# Fitting a nanobody to the helices and strands of PqqD

A protein surface that mixes oily and charged side chains poses two problems at once. A binder gains by shielding the oily groups from water, but it pays for each charge it buries without a partner. The site considered here, on coenzyme PQQ synthesis protein D (PqqD) from Streptosporangiaceae, was such a mixture, spread over helices, strands and loops.

Target sequence: MSYVRHPQVLWDDVDGQLVLCHTETAQYYELNPMGEKLWRACDGIDLEAMTRLLAETHPEVDLASLAGDVRSYVATLLEENLLCLREG

Starting nanobody (VHH): QVQLQESGGGLVQAGGSLRLSCAKSGRDLSIFIIGWFRQAPGKEREFVAAIRWYSGSTNYADSVKGRFTILRDKGMNTAYLQMNSLEPEDTAVYYCAASKSLPPRGGDYDFWGQGTQVTVSS

This is the structural model for those sequences.
């Protein structure tokens, strides 16, 4: 199971902050630093790889706790139709 | 531009309970952690509890462990501080705070609420 960015979501850096616009809903989103890193990597990545990616920059957070952050954040992005699932 | 609004403060007798709420504005994806801090008159603001918004992982100051519980409801965009077995030394203004990443030591959170007064009488 892997995740890709929804094709109808536009995004750009605005004043050093990643901003998303879902063109179907006209909703704008500002992600946190974890979310920005994951968003840029969502081109066929799975949750385990996402967790490893974030662990590189969050050595102070235990891996199980970080995986929980990732799983919950990704679930929220799916709920907002910002990501899509892709069969792998 | 996250806005935080505390509520639920008030006067309570020692041994009593109180639940504080911290509502954050809108459906926002920028917050990583929410914390509660408190400041008694003439004292520095001190950390009370924090919860990582997405995982639900919690951390508590030693002085409140076992008595206070931090919770969050992602659907309601609200964090809570359940305070049990209150003591007069818990009297303070309680602040909700939020940060986009793990804050540096010392409580340097990005956004702060206005504060709500908790008074515990003997």
């Amino acid at each position: 199971m892997s995740y890709v960015r929804h094709p109808q979501v536009l995004w750009d850096d605005v004043d050093g902050q990643l901003v998303l616009c879902h063109t179907e809903t006209a909703q704008y989103y500002e992600l946190n630093p974890m979310g920005e890193k994951l968003w840029r990597a969502c081109d066929g990545i799975d949750l385990e790889a996402m967790t490893r990616l974030l662990a590189e920059t969050h050595p102070e957070v235990d891996l199980a706790s970080l995986a929980g952050d990732v799983r919950s954040y990704v679930a929220t992005l799916l709920e907002e139709n910002l990501l899509c699932l892709r069969e792998g | 531009q996250v806005q935080l609004q505390e509520s639920g403060g008030g006067l309570v007798q020692a041994g009593g309970s109180l639940r504080l709420s911290c509502a954050k504005s809108g459906r926002d994806l920028s917050i990583f952690i929410i914390g509660w801090f408190r400041q008694a008159p003439g004292k520095e603001r001190e950390f009370v509890a924090a919860i990582r918004w997405y995982s639900g992982s919690t951390n508590y100051a030693d002085s409140v462990k076992g008595r206070f519980t931090i919770l969050r409801d992602k659907g309601m965009n609200t964090a809570y501080l359940q305070m049990n077995s209150l003591e007069p030394e818990d009297t303070a203004v309680y602040y909700c705070a939020a940060s986009k990443s793990l804050p540096p030591r010392g409580g340097d959170y990005d956004f702060w609420g206005q504060g709500t007064q908790v008074t515990v009488s003997s």

All structures and outcomes below were computed, and none was confirmed by experiment. Residues are numbered sequentially along each chain, without an antibody numbering scheme.

In the starting model, the nanobody's first binding loop, CDR1, lay against the target's Tyr29, Glu30, Leu31 and Met34. CDR2 met a helical stretch running from the target's Ser65 to Thr76, and CDR3 reached its Gln17. Each step made one or more substitutions in the best design so far and was judged against that design.

## CDR3 and the tip of CDR2

The first step, K100S in CDR3, was strongly disfavored by the calculation. The binder's Lys100 had formed a hydrogen bond with the target's Gln17, and with serine there the complex could no longer be modelled reliably. Serine can also donate a hydrogen bond, but it was probably too short to span the gap. Lysine stayed.

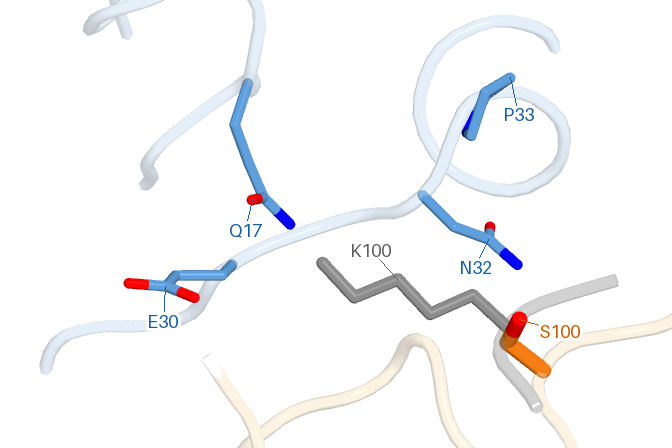
K100S near the target's Gln17, Glu30, Asn32 and Pro33, with the old side chain in gray, the new one in orange and target residues in blue. Dashes in these pictures mark polar contacts in a single prediction; the text counts only contacts that most of the models share.

Y54F+S55Y+S101D was predicted to improve binding. In CDR2, Phe54 kept the tyrosine's contacts with the target's Ser72, Tyr73 and Thr76, though a backbone hydrogen bond involving Ser72 disappeared. The binder's Tyr55 gave up the serine's hydrogen bond to the target's Asp69 and lay across Gly68 and Asp69, where glycine's lack of a side chain plausibly left room for a ring. In CDR3, Asp101 hydrogen-bonded to the target's His58, whereas serine had found no lasting partner. The gain could not be assigned to any one substitution, and all three were carried forward.

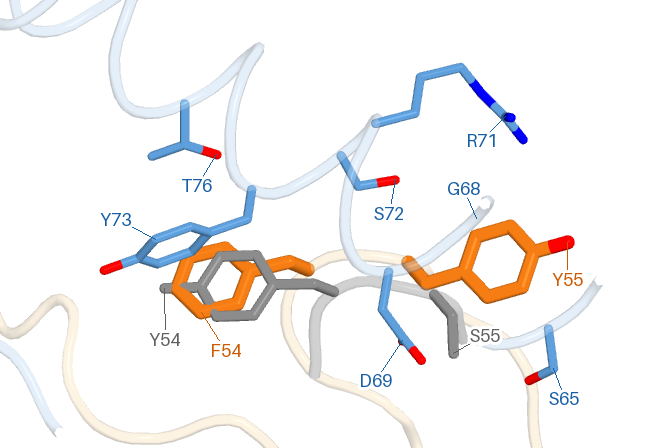
Y54F and S55Y beside the target's Gly68, Asp69, Ser72, Tyr73 and Thr76.

## CDR1 and the neighboring loops

With L29Q in CDR1, predicted binding was greatly reduced. The binder's Leu29 had nestled against the target's Tyr29, Leu31 and Tyr73, with a backbone hydrogen bond to Tyr73 as well. The glutamine variant found no convincing position on the target. An amide sheds water reluctantly, and this largely nonpolar patch probably offered little in return.

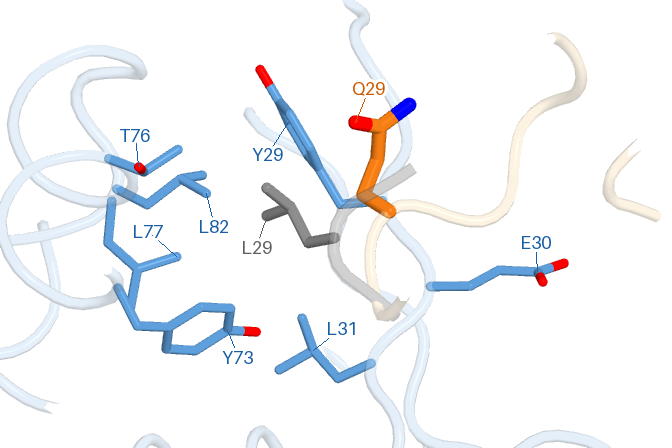
L29Q, laid onto the earlier design's pose, among the target's Tyr29, Leu31, Tyr73 and Leu77.

L29T+Y55F also came out far behind in the prediction, with no dependable model of the complex. Threonine was shorter and more polar than the leucine that had reached the target's Leu31 and Tyr73, while phenylalanine removed the hydroxyl from the ring over the target's Gly68 and Asp69. A poorly filled patch was a reasonable suspect, but the two effects could not be separated.

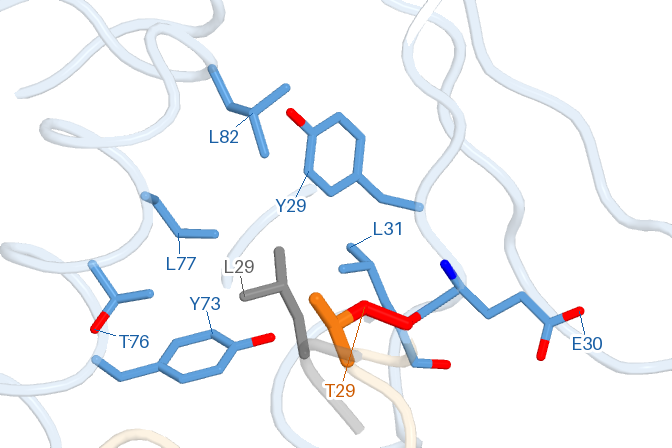
L29T beside the target's Tyr29, Leu31, Tyr73 and Leu77.

The calculation disfavored F32Y+R52Y+Y55S, though less severely. In CDR1, Tyr32 still touched the target's Met34 and added a hydrogen bond to Asp69, but lost the phenylalanine's contacts with Asn32 and Tyr73. The binder's Ser55 also hydrogen-bonded to Asp69, while its Tyr52 merely rested against that residue, where Arg52 had formed a salt bridge. Neutral hydrogen bonds may have been poor compensation for a charge pair, although contacts elsewhere in CDR1 and CDR3 changed too.

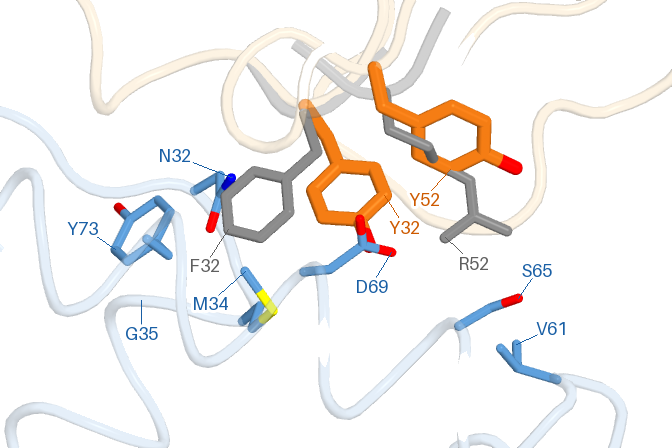
F32Y and R52Y near the target's Asn32, Met34, Ser65, Asp69 and Tyr73.

S30N+D101Y was expected to be a much weaker binder, and its placement on the target was uncertain. The binder's Ser30 had fitted against the target's Leu31 and Asn32, with a backbone hydrogen bond to the latter, and its Asp101 had bonded to the target's His58. Both replacements were larger, so crowding was possible at either position, as was a cost from losing the histidine contact.

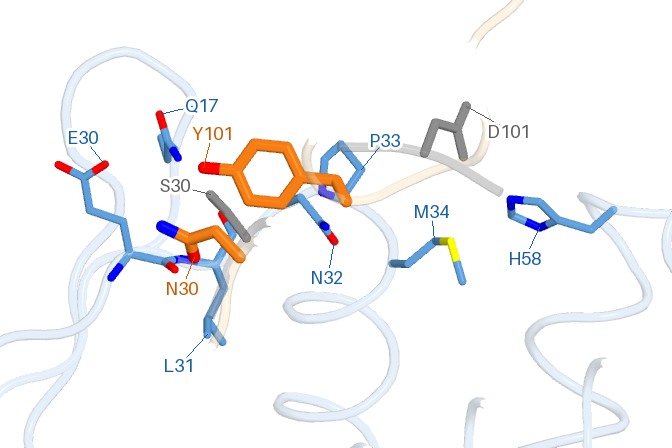
S30N and D101Y, laid onto the earlier design's pose, near the target's Leu31, Asn32, Pro33 and His58.

## The helix around the target's Asp69 and the adjoining patch

R52P in CDR2 was predicted to impair binding severely. The salt bridge from the binder's Arg52 to the target's Asp69 vanished, proline made no persistent contact of its own, and the nanobody shifted on the target. Proline has neither a charge nor a backbone NH, so it may have disturbed the loop's shape as well as removing the ion pair.

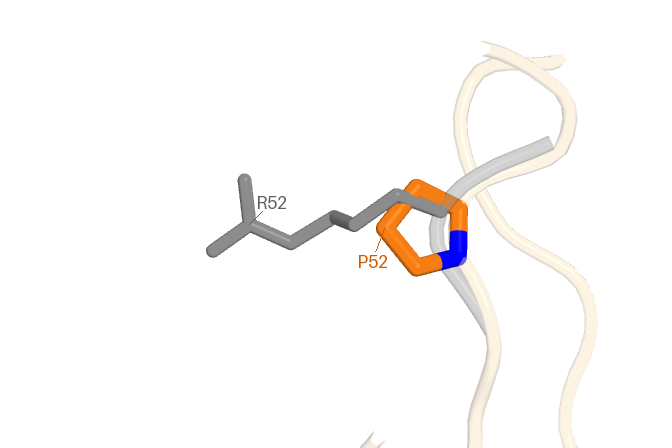
R52P, with the old binder laid onto the new pose and no target residue close enough to be drawn.

L29E fell far behind in the prediction and gave no trustworthy complex. It put a carboxylate where leucine had touched the target's Tyr29, Leu31 and Tyr73. Together with the glutamine result, this suggested that the patch rejected polar side chains of this length, whether charged or neutral.

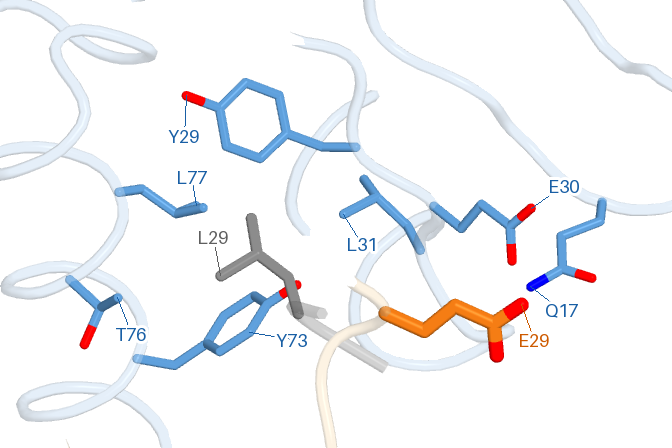
L29E, laid onto the earlier design's pose, among the target's Tyr29, Glu30, Leu31 and Tyr73.

Predicted binding dropped sharply with Y55T. The binder's Tyr55 had covered the target's Gly68 and Asp69, and the threonine variant could not be placed with any certainty. Loss of the ring was at most a partial explanation, because designs with serine here had retained a defined interface. Threonine's branching next to the backbone may have suited the loop poorly, but the contacts did not settle the question.

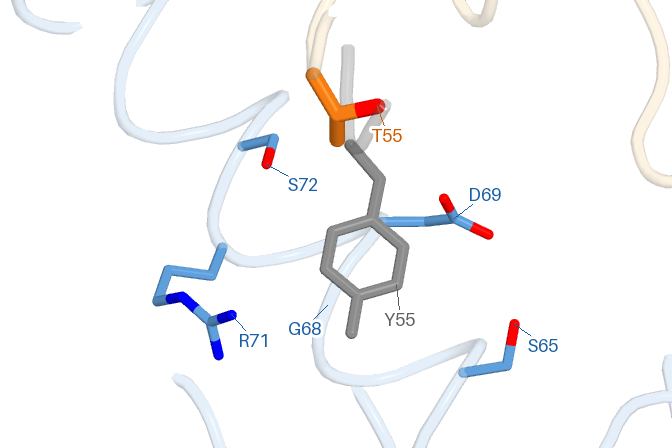
Y55T facing the target's Ser65, Gly68, Asp69 and Ser72.

Y55W+D101G was heavily disfavored by the calculation, again without a reliable bound arrangement. Tryptophan brought a bulkier ring to the target's Gly68 and Asp69. Glycine removed the side chain that had bonded to the target's His58 and probably made CDR3 more flexible. Either could have been responsible.

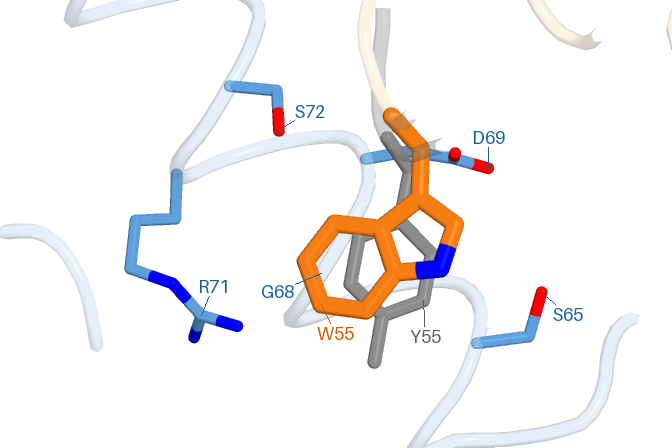
Y55W facing the target's Gly68, Asp69, Arg71 and Ser72.

R52Y+D101A was likewise expected to bind far more weakly, and no clear complex emerged. The pair removed two charged side chains, the arginine paired with the target's Asp69 and the aspartate bonded to its His58. Tyrosine at binder position 52 had now appeared in two disfavored designs, though never alone.

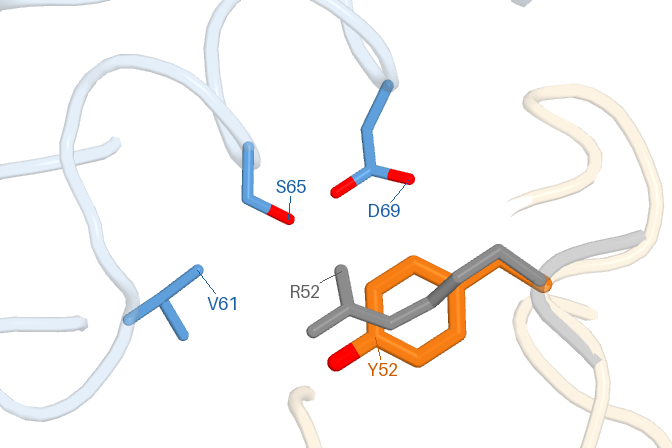
R52Y, laid onto the earlier design's pose, near the target's Val61, Ser65 and Asp69.

R52H on its own greatly reduced predicted binding. The salt bridge to the target's Asp69 gave way to a model with no settled interface. Histidine is shorter than arginine and mostly uncharged at neutral pH, so this position appeared to need both reach and positive charge. The best design so far was still the one from the second step.

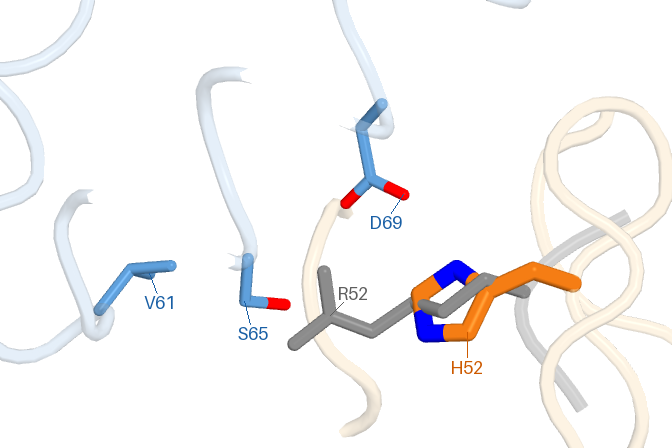
R52H near the target's Val61, Ser65 and Asp69.

## The target's Met34 and the helix face bearing Tyr73

L29M+R105P came out ahead in the prediction. The binder's Met29 kept the contacts with the target's Leu31 and Tyr73, left Tyr29, and extended to Thr76 and Leu77. Its main chain also hydrogen-bonded to that of the target's Asn32, while the binder's Ser30 and Lys100 lost their bonds to that residue. A flexible, nonpolar side chain plausibly suited the patch where polar ones had not.

In CDR3, neither Arg105 nor Pro105 made steady contact with the target, but the binder's Asp101 now touched the target's Pro33 and its Leu102 reached Val61. Proline may have acted through the loop's shape, so methionine could not take sole credit. Both substitutions were kept.

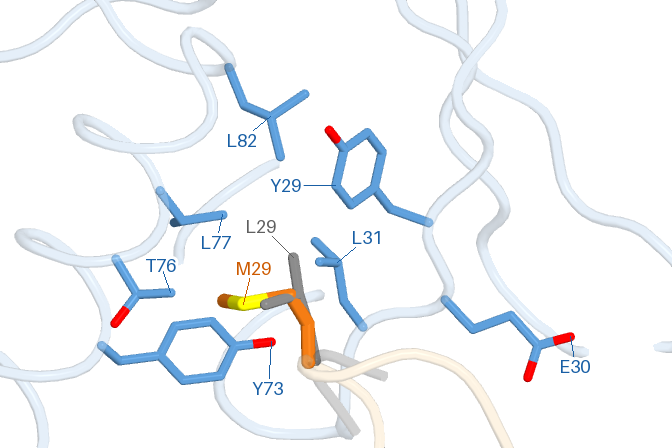
L29M among the target's Leu31, Tyr73, Thr76 and Leu77.

F32H in CDR1 was favored by the calculation. Like phenylalanine, histidine lay against the target's Met34 and Asp69, and it added a hydrogen bond to Asp69. A compact ring with a hydrogen-bond donor seemed well matched to this border between nonpolar and charged surface. This variant became the best design so far.

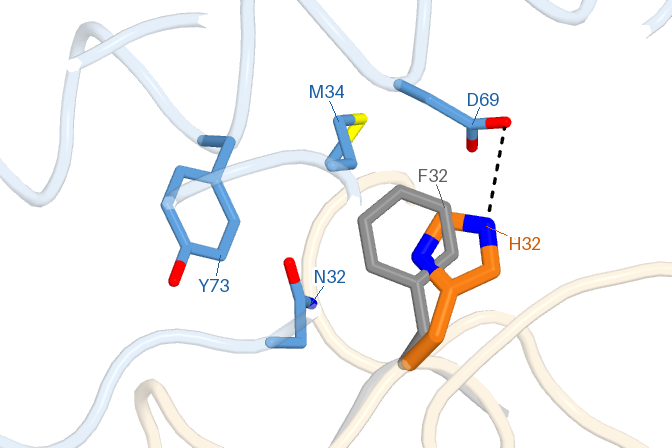
F32H beside the target's Asn32, Met34, Asp69 and Tyr73.

F54D+D101S was predicted to impair binding. The binder's Phe54 had covered the target's Ser72, Tyr73 and Thr76, but the nanobody now shifted, and Asp54 instead bonded to the target's Asn32 and touched Met34. The binder's Ser101 lost the aspartate's contact with Pro33, and its His32 left both Met34 and Asp69. A short acid may have been unwelcome on a helix that already carried Asp69, although the CDR3 substitution could also have contributed. Neither was retained.

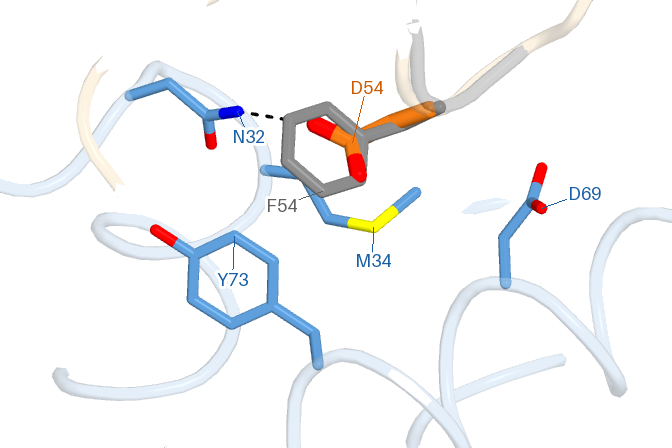
F54D, with the old binder laid onto the new pose, near the target's Asn32, Met34, Asp69 and Tyr73.

Predicted binding improved with H32F+I33A. The restored Phe32 still rested on the target's Met34 and Asp69 but lacked histidine's hydrogen bond, and the binder's Tyr55 regained contact with Asp69. Binder residue 33 had no lasting contact with the target as either isoleucine or alanine. Since histidine had earlier outperformed phenylalanine, the gain probably came from alanine or from the pairing, perhaps by letting the loops settle differently. Both were carried forward.

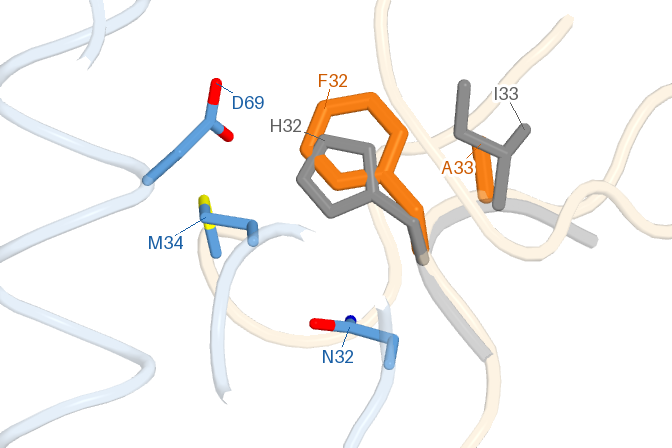
H32F and I33A near the target's Asn32, Met34 and Asp69.

F54Q in CDR2 was expected to give a stronger binder. Glutamine kept the ring's contacts with the target's Ser72 and Tyr73 and replaced simple packing against Thr76 with a hydrogen bond. The binder's Lys100 also recovered its backbone hydrogen bond to the target's Asn32. This hydroxyl-rich face evidently accepted aromatic rings, but seemed better served by a neutral side chain that could both lie along it and bond to it. The substitution was kept.

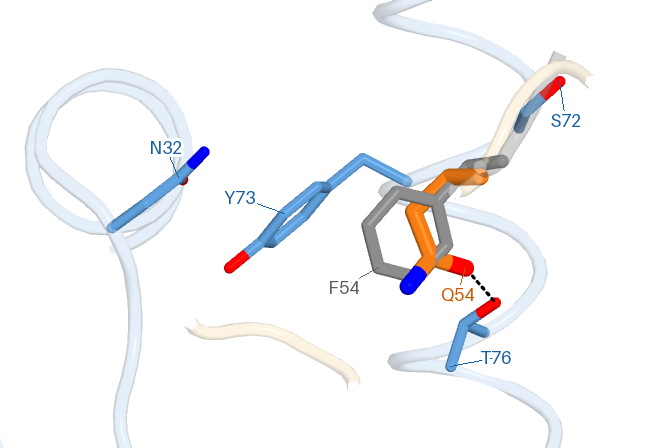
F54Q beside the target's Ser72, Tyr73 and Thr76.

## The complete interface

The design carrying F54Q was the best overall. It differed from the start by L29M+I33A+Y54Q+S55Y+S101D+R105P, came out far ahead of it in the prediction, and had a confidently modelled interface.

Final nanobody: QVQLQESGGGLVQAGGSLRLSCAKSGRDMSIFAIGWFRQAPGKEREFVAAIRWQYGSTNYADSVKGRFTILRDKGMNTAYLQMNSLEPEDTAVYYCAASKDLPPPGGDYDFWGQGTQVTVSS

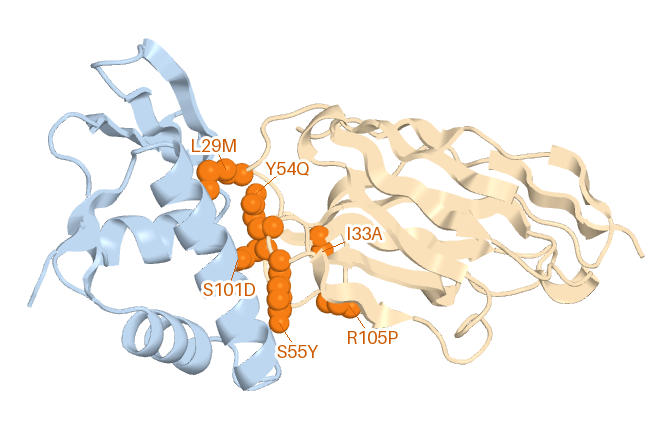
The whole final complex, with the target in pale blue, the binder in pale orange and the side chains that differ from the start as orange spheres.

## What the target wants from a binder

The predictions favored a nonpolar side chain, methionine or leucine, at binder position 29, against the target's Leu31 and Tyr73. Main-chain hydrogen bonds from binder residues 29 and 30 to the target's Asn32 and Glu30 accompanied it. They also favored two long, basic side chains: Arg52, paired with the target's Asp69 and bonded to Ser65, and Lys100, reaching the target's Gln17.

Around these, the favored designs placed a phenylalanine or histidine ring at binder position 32 over the target's Met34, Tyr55 across its Gly68 and Asp69, and Gln54 within bonding distance of its Thr76. The binder's Asp101 finished against the target's Pro33 and the backbone of Met34, and Leu102 against His58 and Leu66. Asp101, Ala33 and Pro105 each entered with other substitutions, so their individual worth remained uncertain.

The clearest choices to avoid were glutamine or glutamate at binder position 29, proline or histidine at 52, threonine at 55 and serine at 100, each of which was predicted to impair binding severely on its own. Glutamine, strongly disfavored at 29 and favored at 54, showed the general lesson: the predictions rewarded a polar group where the target offered it a partner and penalized it where the surface was mostly oily.